Q: The target is a YtzH-like family protein: MGLNRQHQLQLIKDILTDHQLDCCGTVAEYEQVGRVIQLMLAKEDLDADIRQLLTDIYDYSQKGTSVHSIDAHIEAHQSHLSEWVENIPLS

The starting binder is a nanobody: EVQLVESGGGLVQPGRSLTLSCAASGFIDSIDVMGWYRQAPGKQRELVAAIVSGETDYADSVKGRFTISRDNAKNSIYLQMNSLRPEDTALYYCAALRVRTNRFYWGQGTQVTVSS

Predicted starting complex, target first:
């Protein structure tokens, strides 16, 4: 289970980093992040801070699937993206 | 409130199969994830399998032997358990997670016992 968790966190971090740096994204990327987070949150043993971090990223990603402009959504969240990417707990 | 009712547990010999079922009812709008969990005596409850929008995740100990599936029309999930082993003996719970409130809803559990 540890390898799956780190792989899931790395996937989330990679997608958000690409949004932050390139200011581009797709609905499919938002959907993928959302699904991975939902699966991670099914585990009871996540620390409360990690659960909150993932929940905040989930809200951002779900909104991203229905916004008029993904570029504007990413731009509006630049400071959040920076904070989330920094705080994803990869070892 | 969300109500979850599990069924399909029982006593089986090693190597045999069982299918667990879980029916969800009540206020089930915006349930994000459903899954199967198990708790053996003296151990912590662990996630066995989870499903969201057709994507699945499994505990390493059951990968390749167990399959989770969902029937949206019946608001039900299933766990097909093949090649059962004595270490699979546990009380199996169905659960649903609403991510935005970080709230789990649990069934009462169904016992699976794998013994010669």

Where do they meet?

A: All structures and binding effects here are computed predictions, not measurements. With each chain numbered sequentially, the site centers on the target's helical Arg35, Gln38, Leu39, Leu41 and Ala42, with Arg51 and Tyr58 nearby. All three binder CDR loops take part, while its framework reaches target Ala42 and Glu44.

Q: In CDR3, Arg100 grazes target Asp59 and Phe104 rests on target Ala42. Will p.Arg100Asp/p.Phe104Glu let the binder engage more strongly?

A: No, far less strongly in the prediction, and no reliable pose emerges. Lost aromatic packing or added negative charge could be responsible.

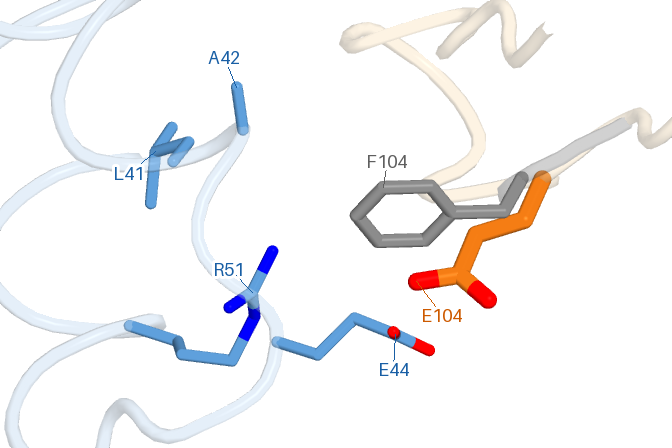
The p.Phe104Glu edit overlaid on the parent's pose, old side chain gray and new orange, with target Leu41, Ala42, Glu44 and Arg51 blue. Dashes in these pictures mark polar contacts in a single prediction; the text follows the consensus of the predictions, so the two can differ.

Q: Val99 in CDR3 lies against target Leu41 and Tyr58. How does p.Val99Ile affect affinity?

A: Predicted affinity increases, so this becomes the parent, the design on which edits build. Ile99 keeps both contacts and adds target Gln38, its extra carbon probably filling spare room. Binder Asp32 trades a hydrogen bond to Gln38 for packing against Tyr58.

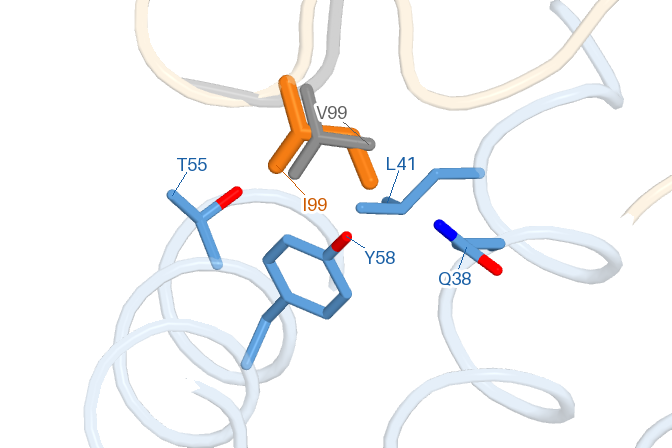
The p.Val99Ile edit with target Gln38, Leu41, Thr55 and Tyr58.

Q: Ser53 in CDR2 just brushes target Arg35. What is expected of p.Ser53Phe?

A: Binding is likely impaired relative to the parent. Phe53 lies against target Arg35 and Gln38, and binder Ile99 reaches target Thr55, so the contacts don't explain the loss.

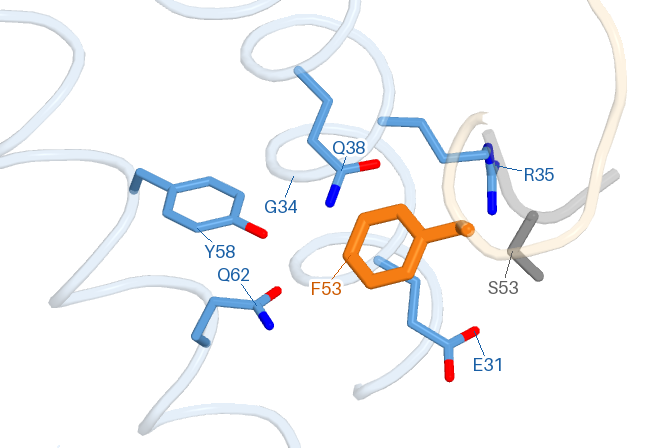
The p.Ser53Phe edit near target Arg35 and Gln38.

Q: Asp32 in CDR1 touches target Gln38 and Tyr58, hydrogen-bonding to the first through its backbone and the second through its side chain. Does p.Asp32Ile improve binding?

A: No, it makes predicted binding far worse. Ile32 only skims Gln38, and both bonds disappear. Aspartate's polar tip probably helps anchor the loop as a hydrocarbon cannot.

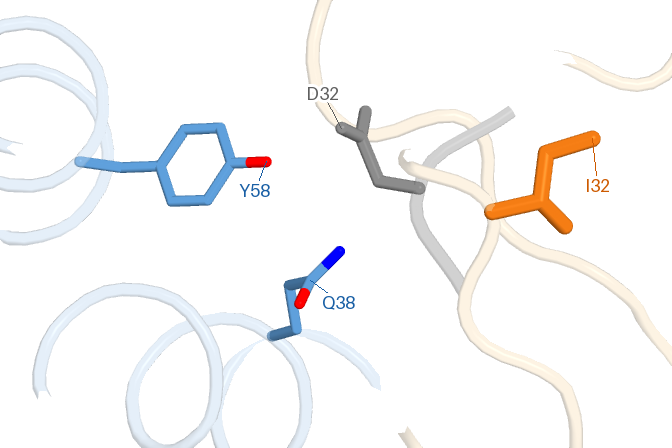
The p.Asp32Ile edit beside target Gln38 and Tyr58.

Q: Val33 in CDR1 meets target Gln38, and Leu97 in CDR3 meets target Leu41. Any binding penalty from p.Val33Trp/p.Leu97Ile?

A: Yes, a large predicted penalty, with no dependable pose. Tryptophan may be too bulky, or isoleucine's branching may fit poorly.

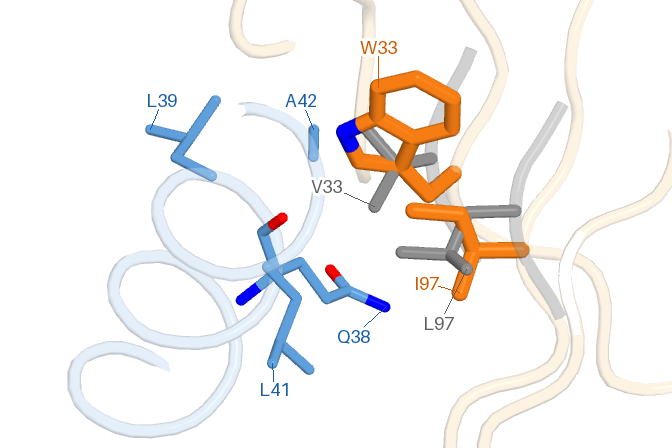
The p.Val33Trp/p.Leu97Ile edits with target Gln38, Leu39, Leu41 and Ala42.

Q: Ala50 in CDR2 lightly touches target Leu39 and Ala42. Would p.Ala50Phe be preferred over the parent?

A: No, the parent is predicted to bind far better. The design cannot be placed with confidence, suggesting there is no room for a ring here.

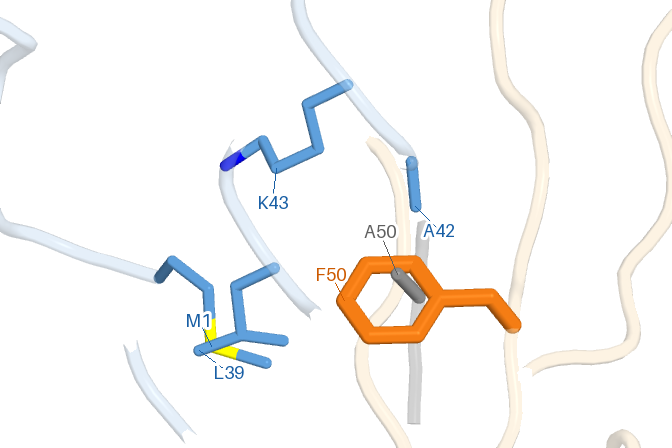
The p.Ala50Phe edit among target Met1, Leu39, Ala42 and Lys43.

Q: In CDR2, Ser53 brushes target Arg35 and Asp57 rests on target Leu39. Will p.Ser53Arg/p.Asp57Glu strengthen engagement?

A: No, weaker engagement is expected. Arg53 touches target Gln38 and hydrogen-bonds to target Gln62, while Glu57 keeps Leu39 and forms a salt bridge with Arg35. These added contacts leave the decline unexplained.

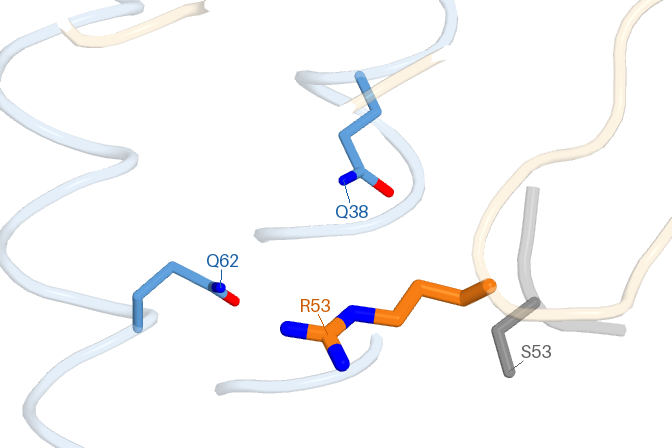
The p.Ser53Arg edit with target Gln38 and Gln62.

Q: Asp57 touches target Leu39, and Asn102 in CDR3 hydrogen-bonds to target Arg51. What does p.Asp57Glu/p.Asn102Gln do to affinity?

A: Computed affinity increases, and both edits carry forward. Glu57 stays on Leu39, while Gln102 bonds to target Gln52 instead. Binder Ser53 gains hydrogen bonds to target Gln38 and Ile99 reaches target Thr55, though Leu47 leaves target Lys43. The longer side chains may let the loops settle better, but neither edit can be credited alone.

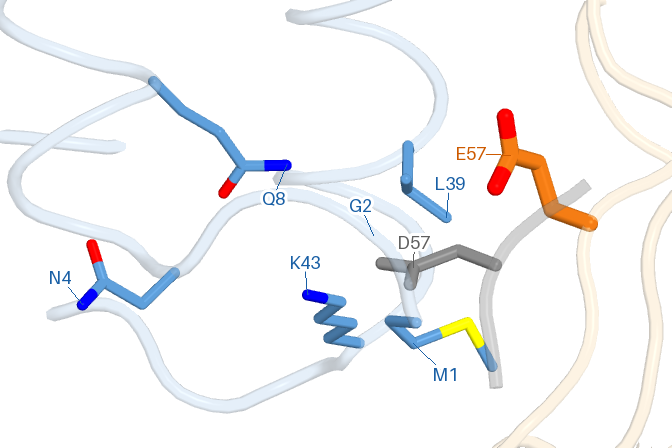
The p.Asp57Glu edit near target Asn4, Gln8, Leu39 and Lys43.

Q: Val52 in CDR2 sits against target Arg35 and Gln38. How should p.Val52Ile compare with the parent?

A: Binding is likely comparable, so the parent stays. Ile52 touches the same residues, and binder Ser53 loses its backbone bond to Gln38. The extra carbon seems to offer little.

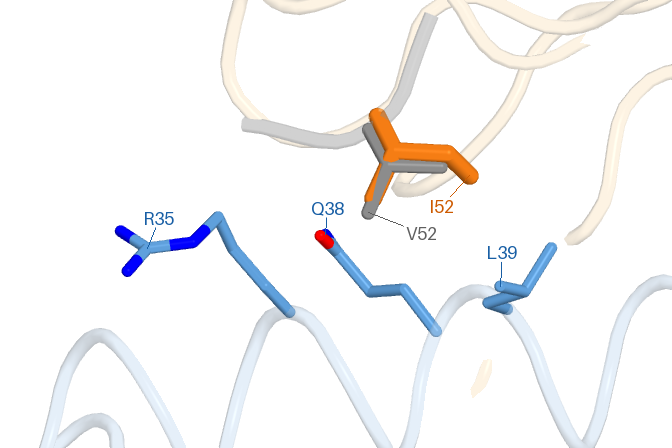
The p.Val52Ile edit beside target Arg35, Gln38 and Leu39.

Q: Val33 contacts target Gln38, and Glu57 contacts target Leu39. Does p.Val33Leu/p.Glu57Leu improve binding?

A: No, modelled binding is far worse. Leu57 keeps Leu39, but Leu33 shifts to target Ala42, and binder Leu47, Val52 and Ser53 each lose a contact. A larger residue at 33 may push its neighbors out of position, though the edits aren't separated.

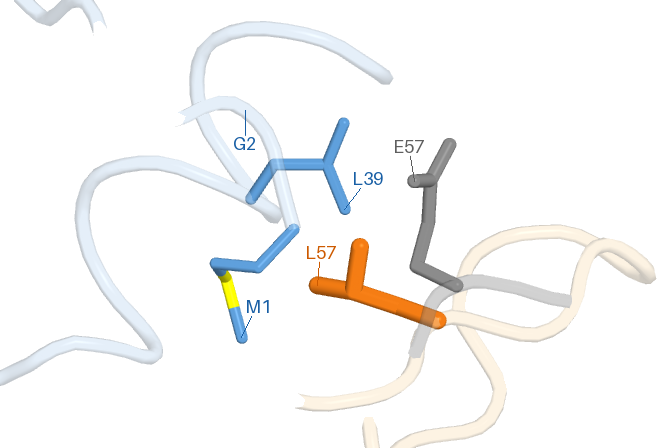
The p.Glu57Leu edit with target Met1, Gly2 and Leu39.

Q: Leu97 touches target Leu41, while Ile99 nestles among target Gln38, Leu41, Thr55 and Tyr58. Any penalty from p.Leu97Phe/p.Ile99Leu?

A: Yes, a large one is predicted, and no trustworthy pose remains. Both replacements are hydrophobic, so the trouble is probably their shape.

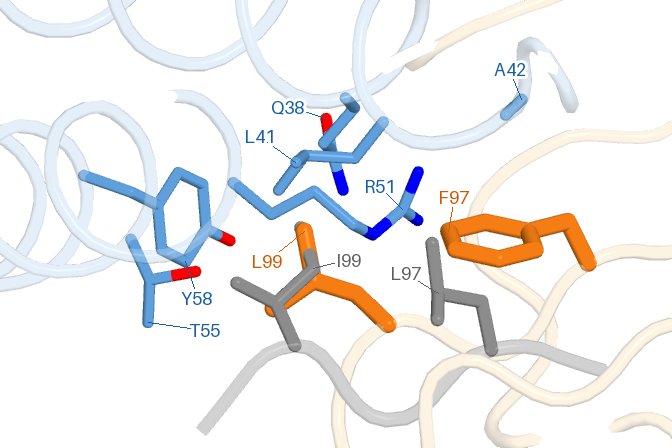
The p.Leu97Phe/p.Ile99Leu edits near target Gln38, Leu41, Thr55 and Tyr58.

Q: Would p.Leu97Phe alone, replacing that leucine against target Leu41, be preferred?

A: No, the parent is expected to bind far better. Phe97 touches target Leu41 and Ala42, but despite new contacts elsewhere, binder Asp32 loses its hydrogen bonds to target Gln38 and Tyr58. The ring may lever CDR1 out of place.

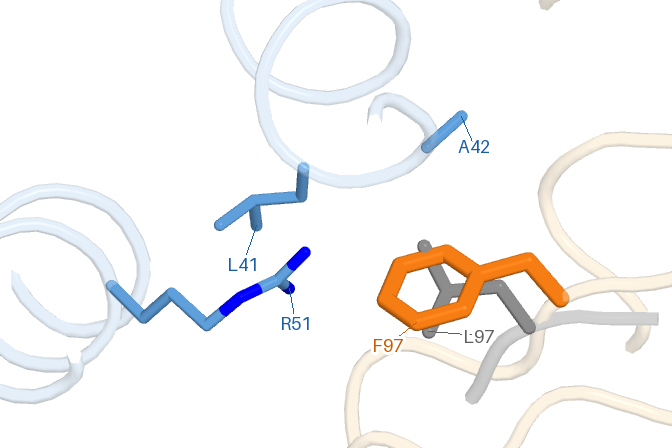
The p.Leu97Phe edit with target Leu41, Ala42 and Arg51.

Q: Glu55 in CDR2 lies against target Arg35 and forms a salt bridge with it. Will p.Glu55Gly let the binder engage more strongly?

A: Yes, more strongly by prediction, making this the parent. Gly55 has no lasting target contact, so contacts don't explain the gain. Perhaps glycine eases the loop's turn, outweighing the salt bridge.

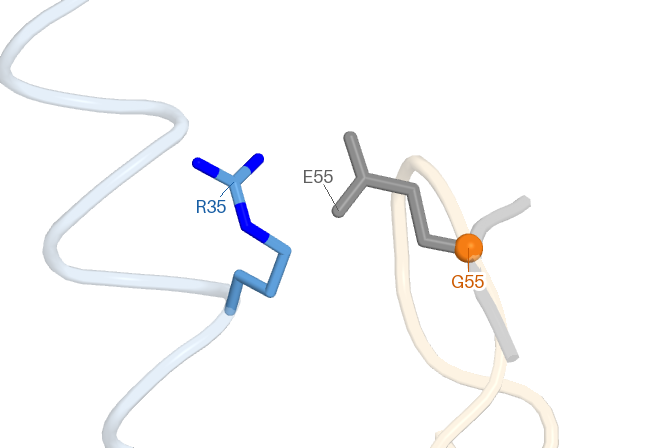
The p.Glu55Gly edit beside target Arg35.

Q: In CDR3, Thr101 has no stable target contact and Gln102 bonds to target Gln52. How does p.Thr101Ile/p.Gln102Asn affect affinity?

A: Predicted affinity decreases. Ile101 finds no partner, and Asn102 bonds to target Arg51 again. Glutamine's reach may suit the site better, or isoleucine may disturb the loop.

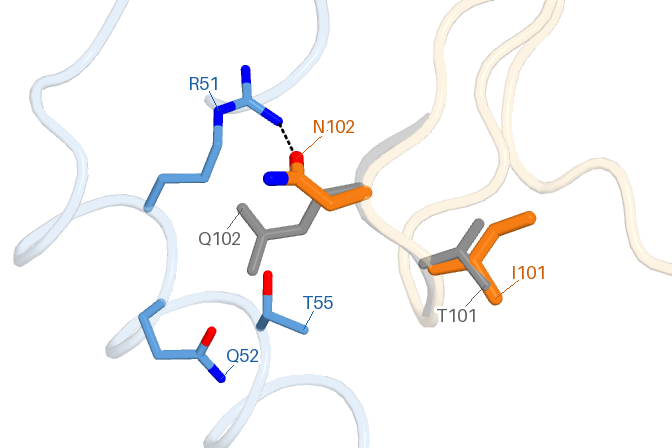
The p.Thr101Ile/p.Gln102Asn edits with target Arg51, Gln52 and Thr55.

Q: Ile99 contacts target Gln38, Leu41, Thr55 and Tyr58. What is the expected outcome of p.Ile99Trp?

A: Binding is likely much impaired, with no credible pose. A space that suits isoleucine probably cannot hold tryptophan's double ring.

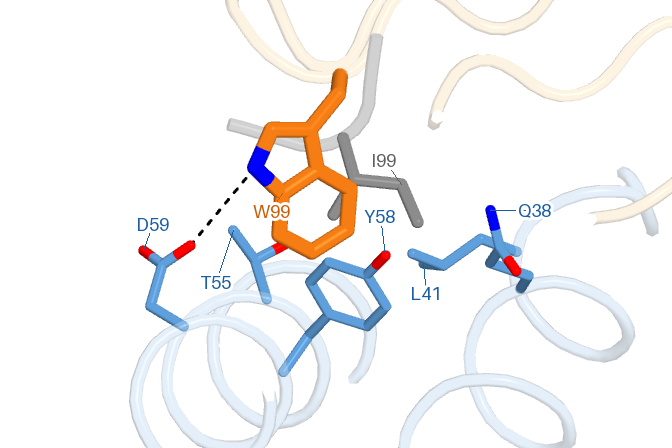
The p.Ile99Trp edit among target Gln38, Leu41, Thr55 and Tyr58.

Q: Leu97 rests on target Leu41. Does p.Leu97Val improve binding?

A: No, it makes predicted binding worse. Val97 keeps no steady hold on the target. Valine appears too short, where phenylalanine appears too bulky.

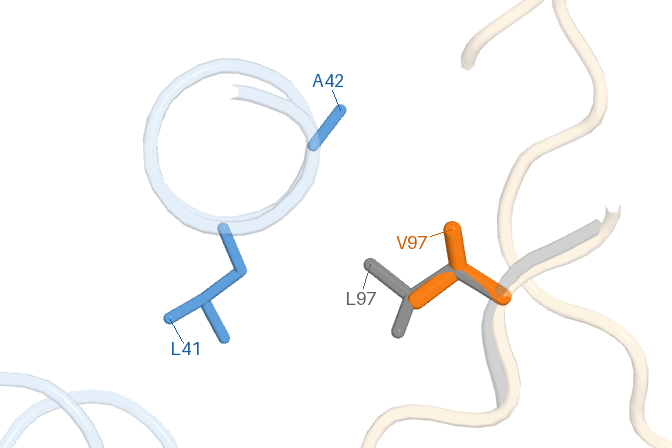
The p.Leu97Val edit beside target Leu41 and Ala42.

Q: Val33 touches target Gln38, and Gln102 bonds to target Gln52. Any penalty from p.Val33Arg/p.Gln102Asn?

A: Yes, a large computed penalty, and the pose is uncertain. Since earlier designs dock with Asn102, the likelier cause is a long, charged arginine crowded into valine's place.

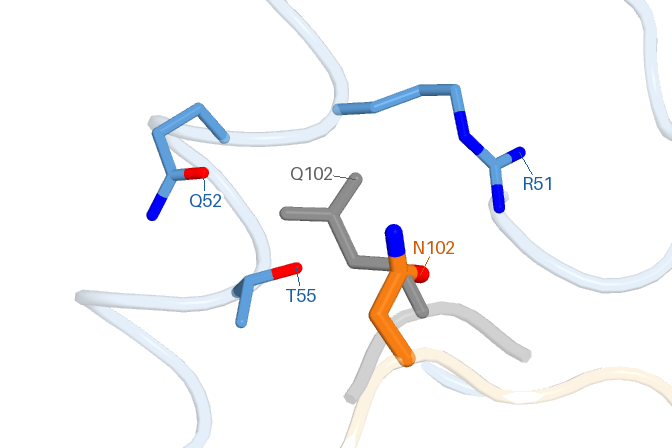
The p.Gln102Asn edit overlaid on the parent's pose, with target Arg51, Gln52 and Thr55.

Q: Arg98 in CDR3 makes no consistent target contact. Would p.Arg98Trp be preferred?

A: No, the parent binds better in the prediction. Trp98 also lacks a steady contact, so any cause is probably indirect, perhaps through loop shape.

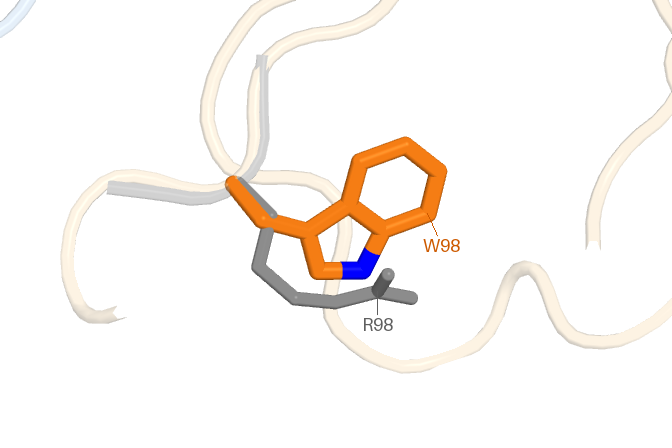
The p.Arg98Trp edit, with no target residue close enough to draw.

Q: Ser53 hydrogen-bonds to target Gln38 through backbone and side chain, and Glu57 touches target Leu39. Will p.Ser53Gln/p.Glu57Phe strengthen engagement?

A: No, predicted strength is about the same, and the parent stays. Gln53 keeps those bonds, adds others to target Gln62 and the Glu31 backbone, and lies along target Gly34, Arg35 and Gln38. Phe57 meets target Leu39 and Lys43. The contacts don't explain the tie, and the edits may offset each other.

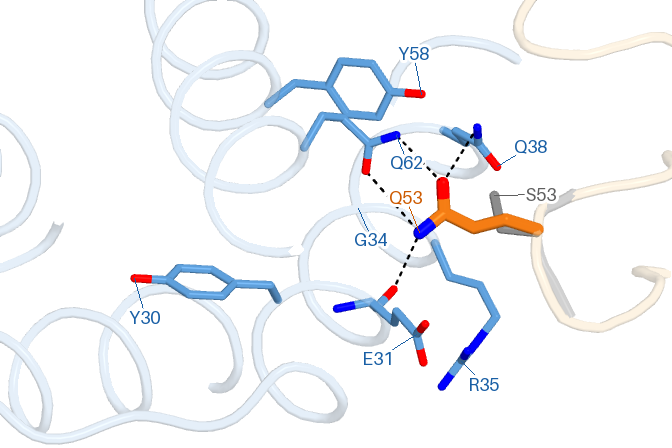
The p.Ser53Gln edit near target Glu31, Gly34, Arg35, Gln38 and Gln62.

Q: Which design comes out best?

A: The one carrying p.Glu55Gly/p.Asp57Glu/p.Val99Ile/p.Asn102Gln has a confidently modelled interface and is predicted to bind far better than the start: EVQLVESGGGLVQPGRSLTLSCAASGFIDSIDVMGWYRQAPGKQRELVAAIVSGGTEYADSVKGRFTISRDNAKNSIYLQMNSLRPEDTALYYCAALRIRTQRFYWGQGTQVTVSS

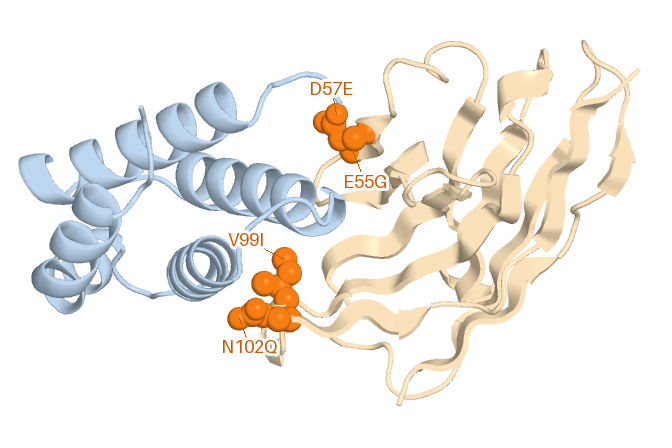
The final complex, target pale blue and binder pale orange, with side chains that differ from the start as orange spheres.

Q: What does this target want from a binder?

A: The predictions favor closely sized aliphatic side chains at the center: Leu97 against target Leu41, Ile99 among target Gln38, Leu41, Thr55 and Tyr58, and Val33 against Gln38. Around them, they favor hydrogen bonds from Asp32 to target Gln38 and Tyr58, from Ser53 to Gln38, and possibly from Gln102 to target Gln52. Binder Tyr37, Arg45, Leu47, Phe104 and Trp106 cover target Ala42 and Glu44, though none is edited alone.

In CDR2, they favor a small Ala50 and a flexible Gly55, accept valine or isoleucine at 52, and allow some variety at 57 against target Leu39. They disfavor aromatic rings at binder positions 50, 53, 97, 98 and 99, shortening Leu97, a hydrophobic replacement for Asp32, and probably enlarging Val33. Fit appears to matter more here than extra contacts.